Minibinder design review: a DUF1805 domain-containing protein

The target is a DUF1805 domain-containing protein from Endomicrobiia, and the sequence shown may be one domain of it.

Target sequence: MQLKQITVDGKTFEAFEGEIAPGTNLVFIKGAKGFIMCGYLNLETAEKFKNIAAIATGVKTVEDMLNAKIVKSTTFAQEAGIKTGMPVREALKLI

Starting minibinder, 69 residues: SSFKEKVEEAAKFFGTDDPKKIARGVAMINANLDKSVNPSIEITDEDMEELVEERGKKVKKAIDEEKNS

This is the structural model for those sequences.
């Protein structure tokens, strides 16, 4: 499991996927301004630090996350235009 | 060290059979994600240990549920 760069609609991101324990996967996609993460990462910490962050659940791979929808986000992500139900690919435009 | 190097350090804790090590790796990635987009924040040792403990409960719960499914 390694951090790698991906390109989505001409914009680059740092992405990670990996099985951290049997049946448990960690996935995130990081932009310059914020990040999208799986449900195993703590959104409350991102809120405390006033960061743009959001969660997409049910994902095992970066490709799963790219095809997923936002289920929860910090208030700062909401101010940046990220909304519950938004496709992750659209949210990536805002980070 | 770079964000990539910090993620690679955290990843060394994964694939073990120790939920506390897995939790530490998860906490390291969580903290470094926040730091990477907001370099001015300070993550104290107390913040880190609280995150490790809280993530450890969630990781252990997920592992236990997988074994019982």
């Amino acid at each position: 499991m390694q951090l790698k760069q991906i390109t989505v609609d001409g914009k680059t991101f740092e992405a990670f996927e990996g099985e951290i324990a049997p049946g448990t996967n960690l996935v995130f996609i990081k932009g310059a301004k914020g990040f999208i993460m799986c449900g195993y990462l703590n959104l409350e910490t991102a809120e405390k630090f006033k960061n743009i962050a959001a969660i997409a659940t049910g994902v095992k791979t970066v490709e799963d996350m790219l095809n997923a929808k936002i289920v929860k986000s910090t208030t700062f992500a909401q101010e940046a235009g990220i909304k519950t139900g938004m496709p992750v690919r659209e949210a990536l435009k805002l980070i | 060290s770079s964000f990539k190097e910090k993620v690679e350090e955290a990843a060394k804790f994964f694939g073990t059979d120790d939920p506390k090590k897995i939790a530490r790796g998860v906490a390291m990635i969580n903290a470094n994600l926040d730091k990477s987009v907001n370099p001015s924040i300070e993550i104290t040792d107390e913040d880190m240990e609280e995150l490790v403990e809280e993530r450890g409960k969630k990781v252990k719960k997920a592992i236990d549920e997988e074994k019982n499914s």

The site spans a hydrophobic strand surface (target F16, I20, L26, F28 and F35), a loop offering backbone hydrogen bonds (target G39 to N42), and a helix bearing target K48 and F49. The binder meets it with three helices and their connecting loops. All structures and binding outcomes here are computed, not measured. Residues belong to the binder unless labelled as the target's.

1. If E66H is made in the starting design, predicted binding improves. E66, in helix 3, touches only target G23, while histidine also reaches target P22. Its flat ring plausibly suits the proline better than a flexible carboxylate side chain does. This variant becomes the current lead.

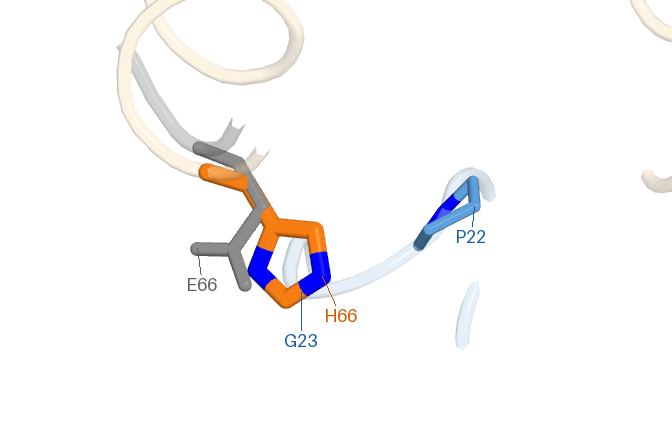
E66H beside target P22 and G23, with the old side chain gray, the new one orange and target residues blue. Only one of the repeated predictions is pictured each time, with dashes for its possible hydrogen bonds; a bond that most other predictions lack is treated as absent in the text.

2. With K20E and D34E in helix 2, the predicted binding outlook is negative. Position 20 makes no lasting target contact in either form. D34 sits against target F35, A46 and F49 and hydrogen-bonds to target N51. The longer glutamate trades that side-chain bond for bonds to target T45 and the target A46 backbone, while V37 and N38 lose their links to target N51. Disturbing this network may be the cost, though K20E could contribute. Neither edit is kept.

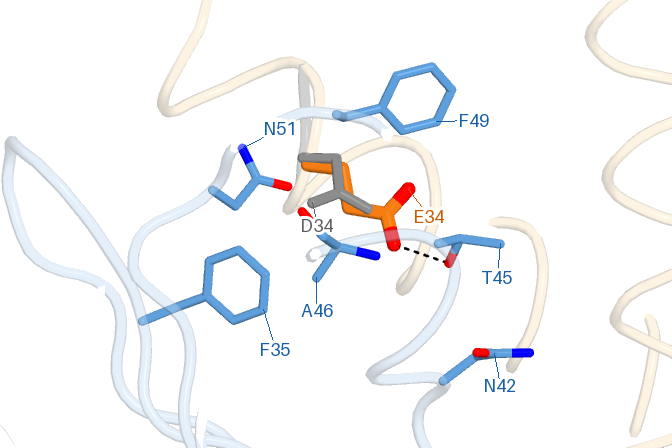
D34E among target F35, T45, A46, F49 and N51.

3. For I22V with N30Q, both in helix 2, the predicted outcome is a gain of affinity. Valine stays on target I20 and adds target A21. Glutamine preserves the hydrogen bond to the target N42 backbone and extends to target T45. Nearby in the first loop, F14 gains target F16 and D17 gains target P22. Broader packing may explain the gain, but neither edit can be credited alone. Both join the current lead.

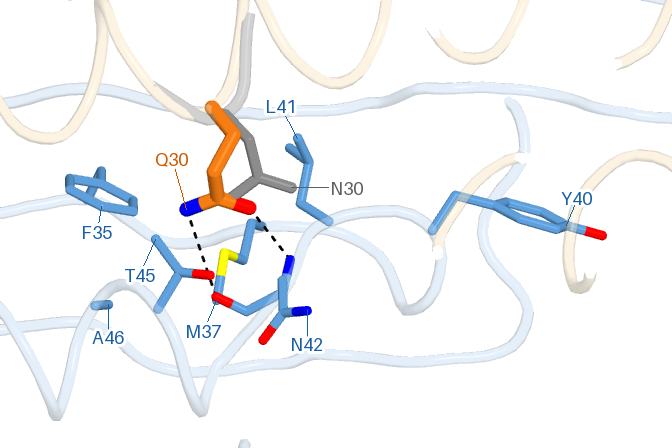
N30Q with target L41, N42, T45 and their neighbours.

4. When A11V and I43L are applied, modelled binding stays about the same. In helix 1, A11 only grazes target M1, whereas valine rests on target M1 and F16. Loop position 43 covers target F49 either way. F14 exchanges target F16 for target L26, which V26 loses, so the hydrophobic packing seems mostly redistributed. The current lead stands.

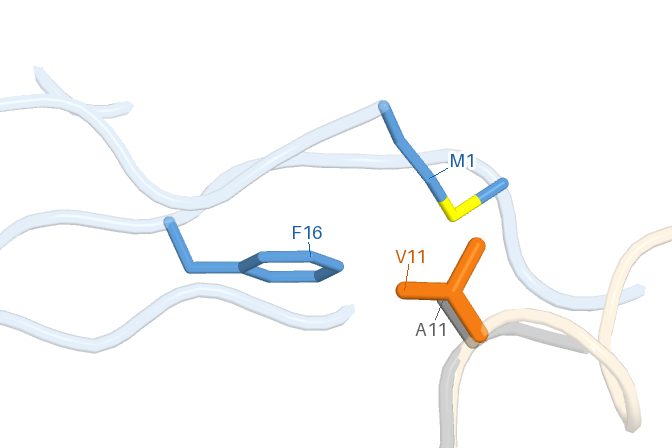
A11V beside target M1 and F16.

5. Introducing F3I is predicted to lower binding. The F3 ring in helix 1 spans target L3, E14, F28 and K30, while isoleucine reaches only target L3. F14 and I29 also lose some packing. This single edit suggests that the patch needs the reach of a broad ring as well as hydrophobicity. F3 stays.

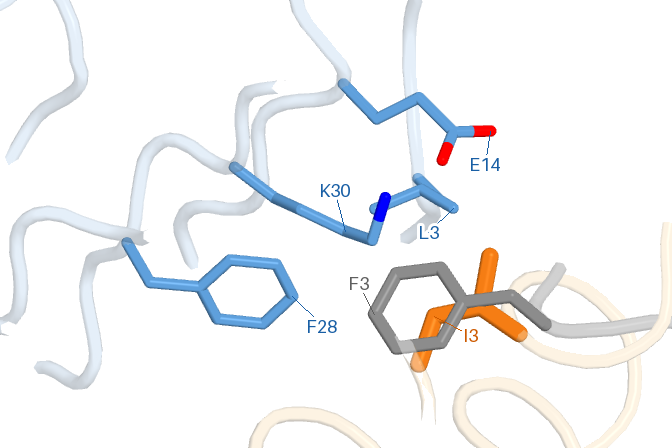
F3I against target L3, E14, F28 and K30.

6. Once D34W and K58S are introduced, the computed interaction weakens greatly. Tryptophan lies on target T45 and F49, giving up target F35 and A46 and the hydrogen bonds to target N51. It is probably too bulky for the aspartate's place. In helix 3, serine barely reaches target Y40, against which K58 rests. Either loss could matter, and both edits are dropped.

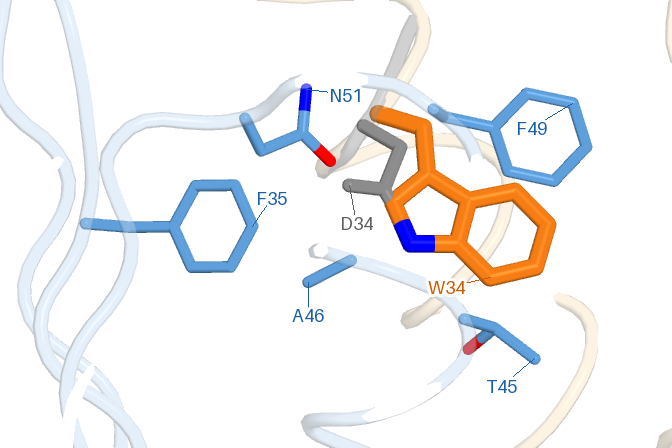
D34W among target F35, T45, A46, F49 and N51.

7. If L33K and L51A are made, predicted binding is severely compromised. In the current lead, L33 of helix 2 lies against target F28, K30 and F35, and L51 of helix 3 touches target N42. The variant cannot be placed reliably on the target, so its contacts are unknown. A positive charge between aromatic rings and beside a lysine is a plausible cause, though L51A is not excluded. Both leucines stay.

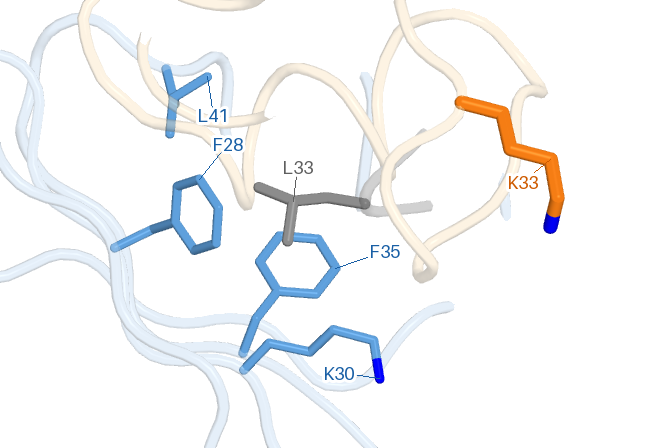
L33K, with the variant overlaid on the earlier design's pose, beside target F28, K30, F35 and L41.

8. With N38S and H66R, the modelled binding outlook is strongly negative. N38, in the loop after helix 2, hydrogen-bonds to target N51 and the target F49 backbone; the shorter serine keeps only the former. Arginine at 66 retains target P22 but leaves target G23. Each edit removes a contact, and their shares of the loss cannot be separated. Neither goes forward.

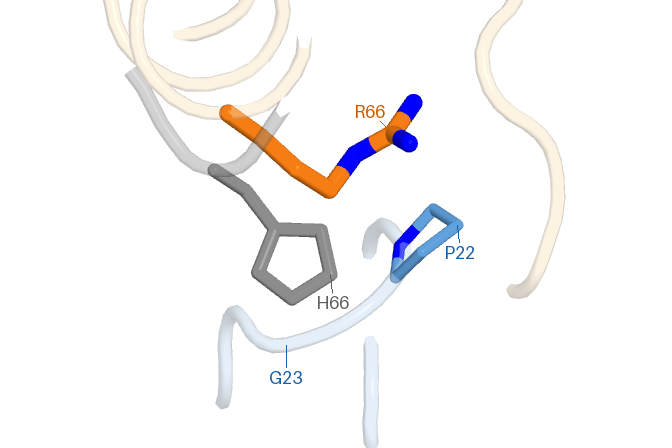
H66R beside target P22 and G23.

9. For F3W with F14D, the predicted outcome is a large loss of affinity. Tryptophan keeps the partners of F3, but aspartate abandons the hold of F14 on target M1, F16 and I20. The adjacent backbone hydrogen bond from G15 to target I20 also goes. Replacing a ring with a charge at this hydrophobic patch is the likelier cause, and a new salt bridge from K4 to target E14 evidently does not compensate. The pair is discarded.

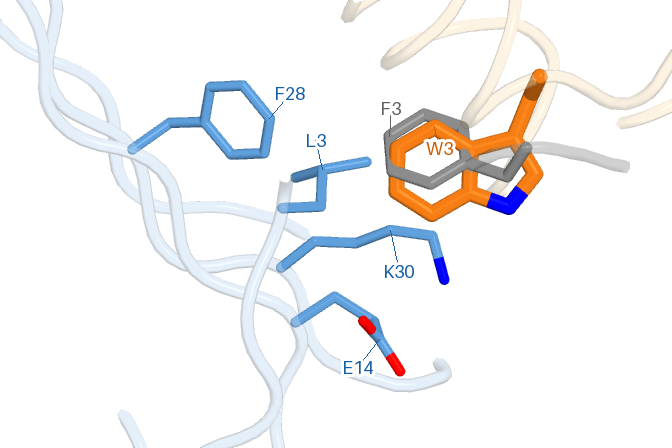
F3W against target L3, E14, F28 and K30.

10. When Q30N and H66A are applied, binding is expected to weaken sharply. Asparagine still bonds to the target N42 backbone but falls short of target T45, and alanine keeps target P22 without target G23. The G15 backbone bond disappears too, as do the contacts of D17 with target P22 and V22 with target A21. Lost reach at either position may be responsible. The current lead keeps Q30 and H66.

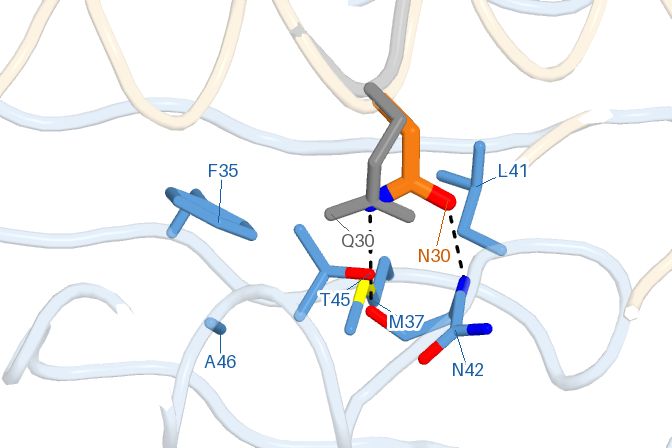
Q30N with target L41, N42, T45 and their neighbours.

11. Introducing A62L and H66Y in helix 3 lowers predicted binding. Leucine meets target Y40 as alanine does, and tyrosine keeps target P22 and G23, so the local contacts do not explain the result. Elsewhere V7, F14 and D17 lose target L3, F16 and P22 respectively, perhaps because the added bulk shifts the binder. Neither edit is adopted.

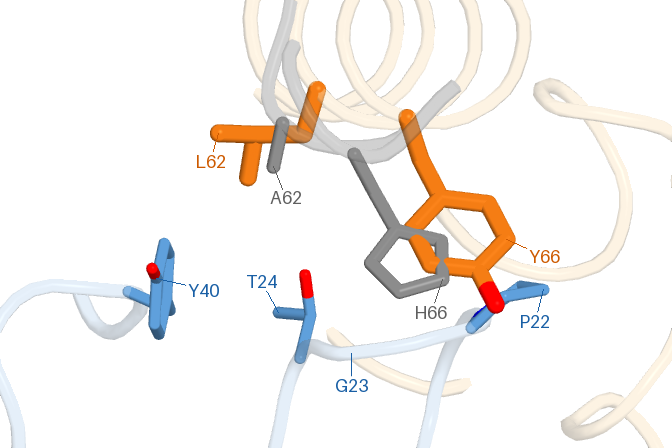
H66Y and A62L beside target P22, G23, T24 and Y40.

12. Once V37T and K58N are introduced, the modelled interaction becomes far weaker. V37, at the end of helix 2, touches target K30, K33, G34, F35 and N51. The polar threonine hydrogen-bonds to target N51 but loses target K30 and F35, and D34 slips off target F35 and A46. Asparagine at 58 leaves target Y40. The lost packing appears to outweigh the new hydrogen bonding, and the current lead is unchanged.

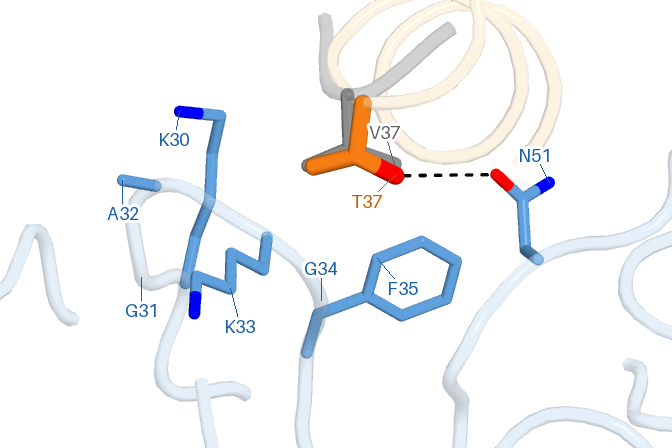
V37T beside target K30, K33, G34, F35 and N51.

13. If L51Y and A62I are made in helix 3, binding is predicted to suffer. Tyrosine touches target N42 just as leucine does, and isoleucine adds target T24 while staying on target Y40. However, V7, D17 and V22 lose target L3, P22 and A21 respectively. The resemblance to variant 11 suggests limited room at position 62, although neither variant isolates it. Both edits are set aside.

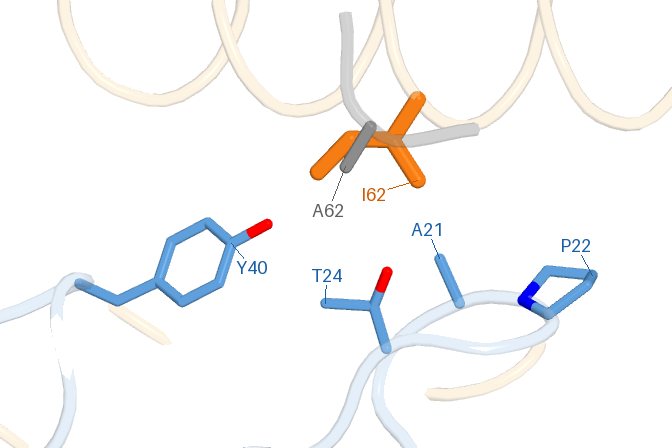
A62I among target A21, P22, T24 and Y40.

14. With T16W and D34L, the computed binding outlook is strongly negative. Loop residue T16 brushes target I20, A21 and P22, while tryptophan finds no stable partner. Leucine preserves the packing of D34 but loses the hydrogen bonds to target N51, and D17, I29 and Q30 each shed a contact. This fits a polar requirement at 34, though T16W may share the blame. Neither edit is kept.

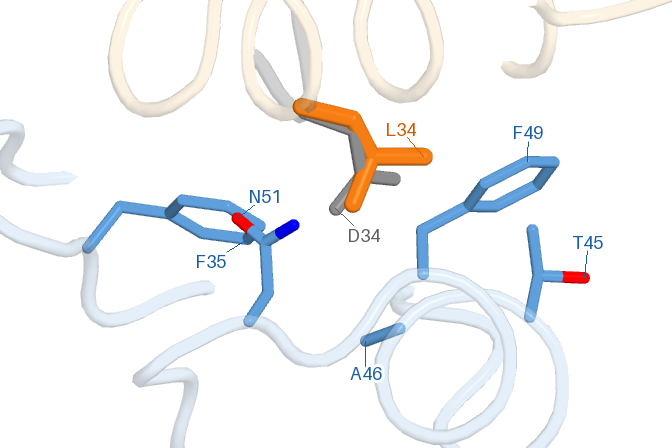
D34L among target F35, T45, A46, F49 and N51.

15. For K4R, the predicted outcome is essentially unchanged affinity. Both long, positive side chains lie against target L3 from helix 1, which probably makes them interchangeable here. V7 loses its own contact with target L3 at no apparent cost. The current lead retains K4.

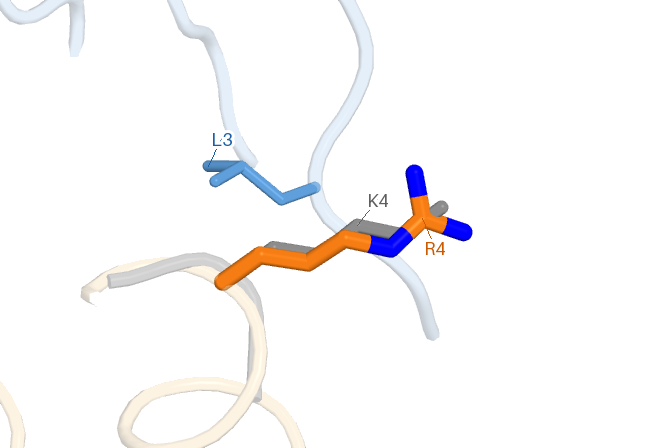
K4R beside target L3.

16. When N32A and E54S are applied, binding is expected to strengthen. Position 32 in helix 2 has no persistent target contact before or after. In helix 3, serine gives up the hydrogen bond from E54 to target N42 and only skims that residue, while L51 gains target T45. The contacts do not clearly explain the improvement; alanine may stabilize its helix, or serine may let helix 3 settle. Both edits enter the current lead.

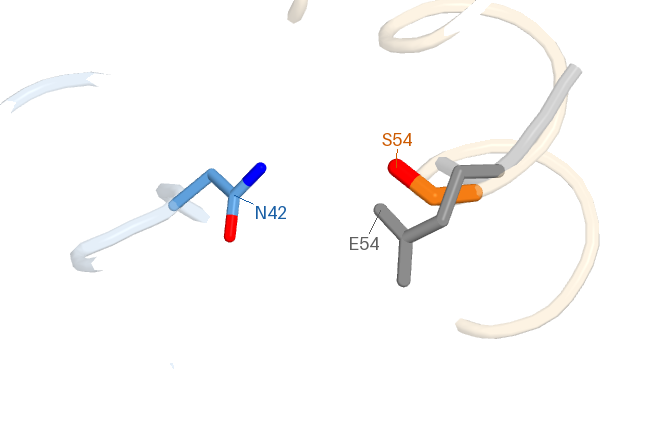
E54S beside target N42.

17. Introducing R55T leaves predicted binding about the same. R55, in helix 3, hydrogen-bonds to the backbone of target Y40 and L41 and leans on target N42, whereas threonine makes only glancing contact with target Y40. K58 picks up a bond to the target L41 backbone, and F14 and V26 gain packing, which may compensate. The edit is not carried forward.

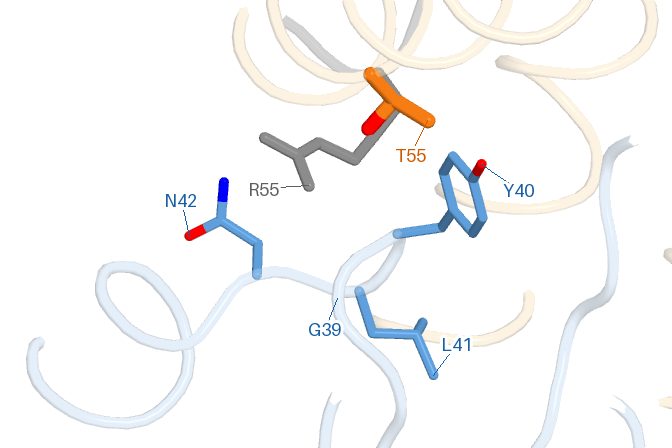
R55T beside target G39, Y40, L41 and N42.

The best design overall is variant 16, carrying I22V, N30Q, N32A, E54S and E66H. Its predicted binding is far better than the starting design's, and its interface is modelled with confidence.

Final sequence: SSFKEKVEEAAKFFGTDDPKKVARGVAMIQAALDKSVNPSIEITDEDMEELVESRGKKVKKAIDEHKNS

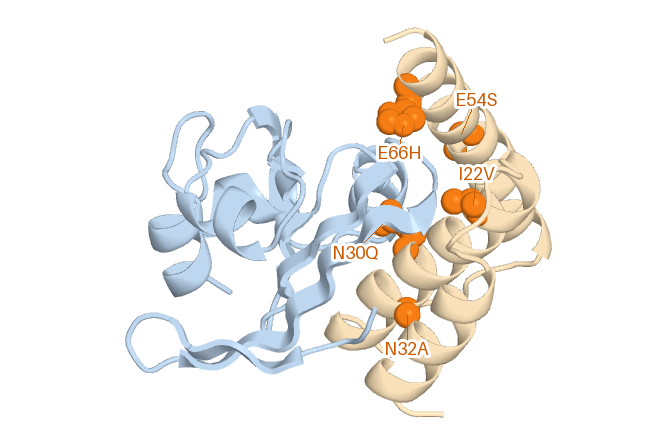
The final complex, with the target pale blue, the binder pale orange and side chains that differ from the start as orange spheres.

The predictions favor hydrophobic cover over the target's strands: phenylalanine at 3 and 14, and aliphatic side chains such as V22, I29, L33 and V37. Beside that surface they favor polar groups of the proper length, with D34 and N38 bonding to target N51 and Q30 reaching target N42 and T45. Histidine at 66 suits target P22 and G23, and lysine at 58 has the length to lie along target Y40. Small residues are favored at 32, 54 and 62, while arginine at 4 and threonine at 55 are tolerated.

The predictions disfavor losing the ring at 3, charge at 14 or 33, a longer or nonpolar residue at 34, polarity at 37, shortening at 30, 38 or 58, and bulk at 62. Most of these preferences are inferred from paired edits; only E66H, F3I, K4R and R55T are assessed alone.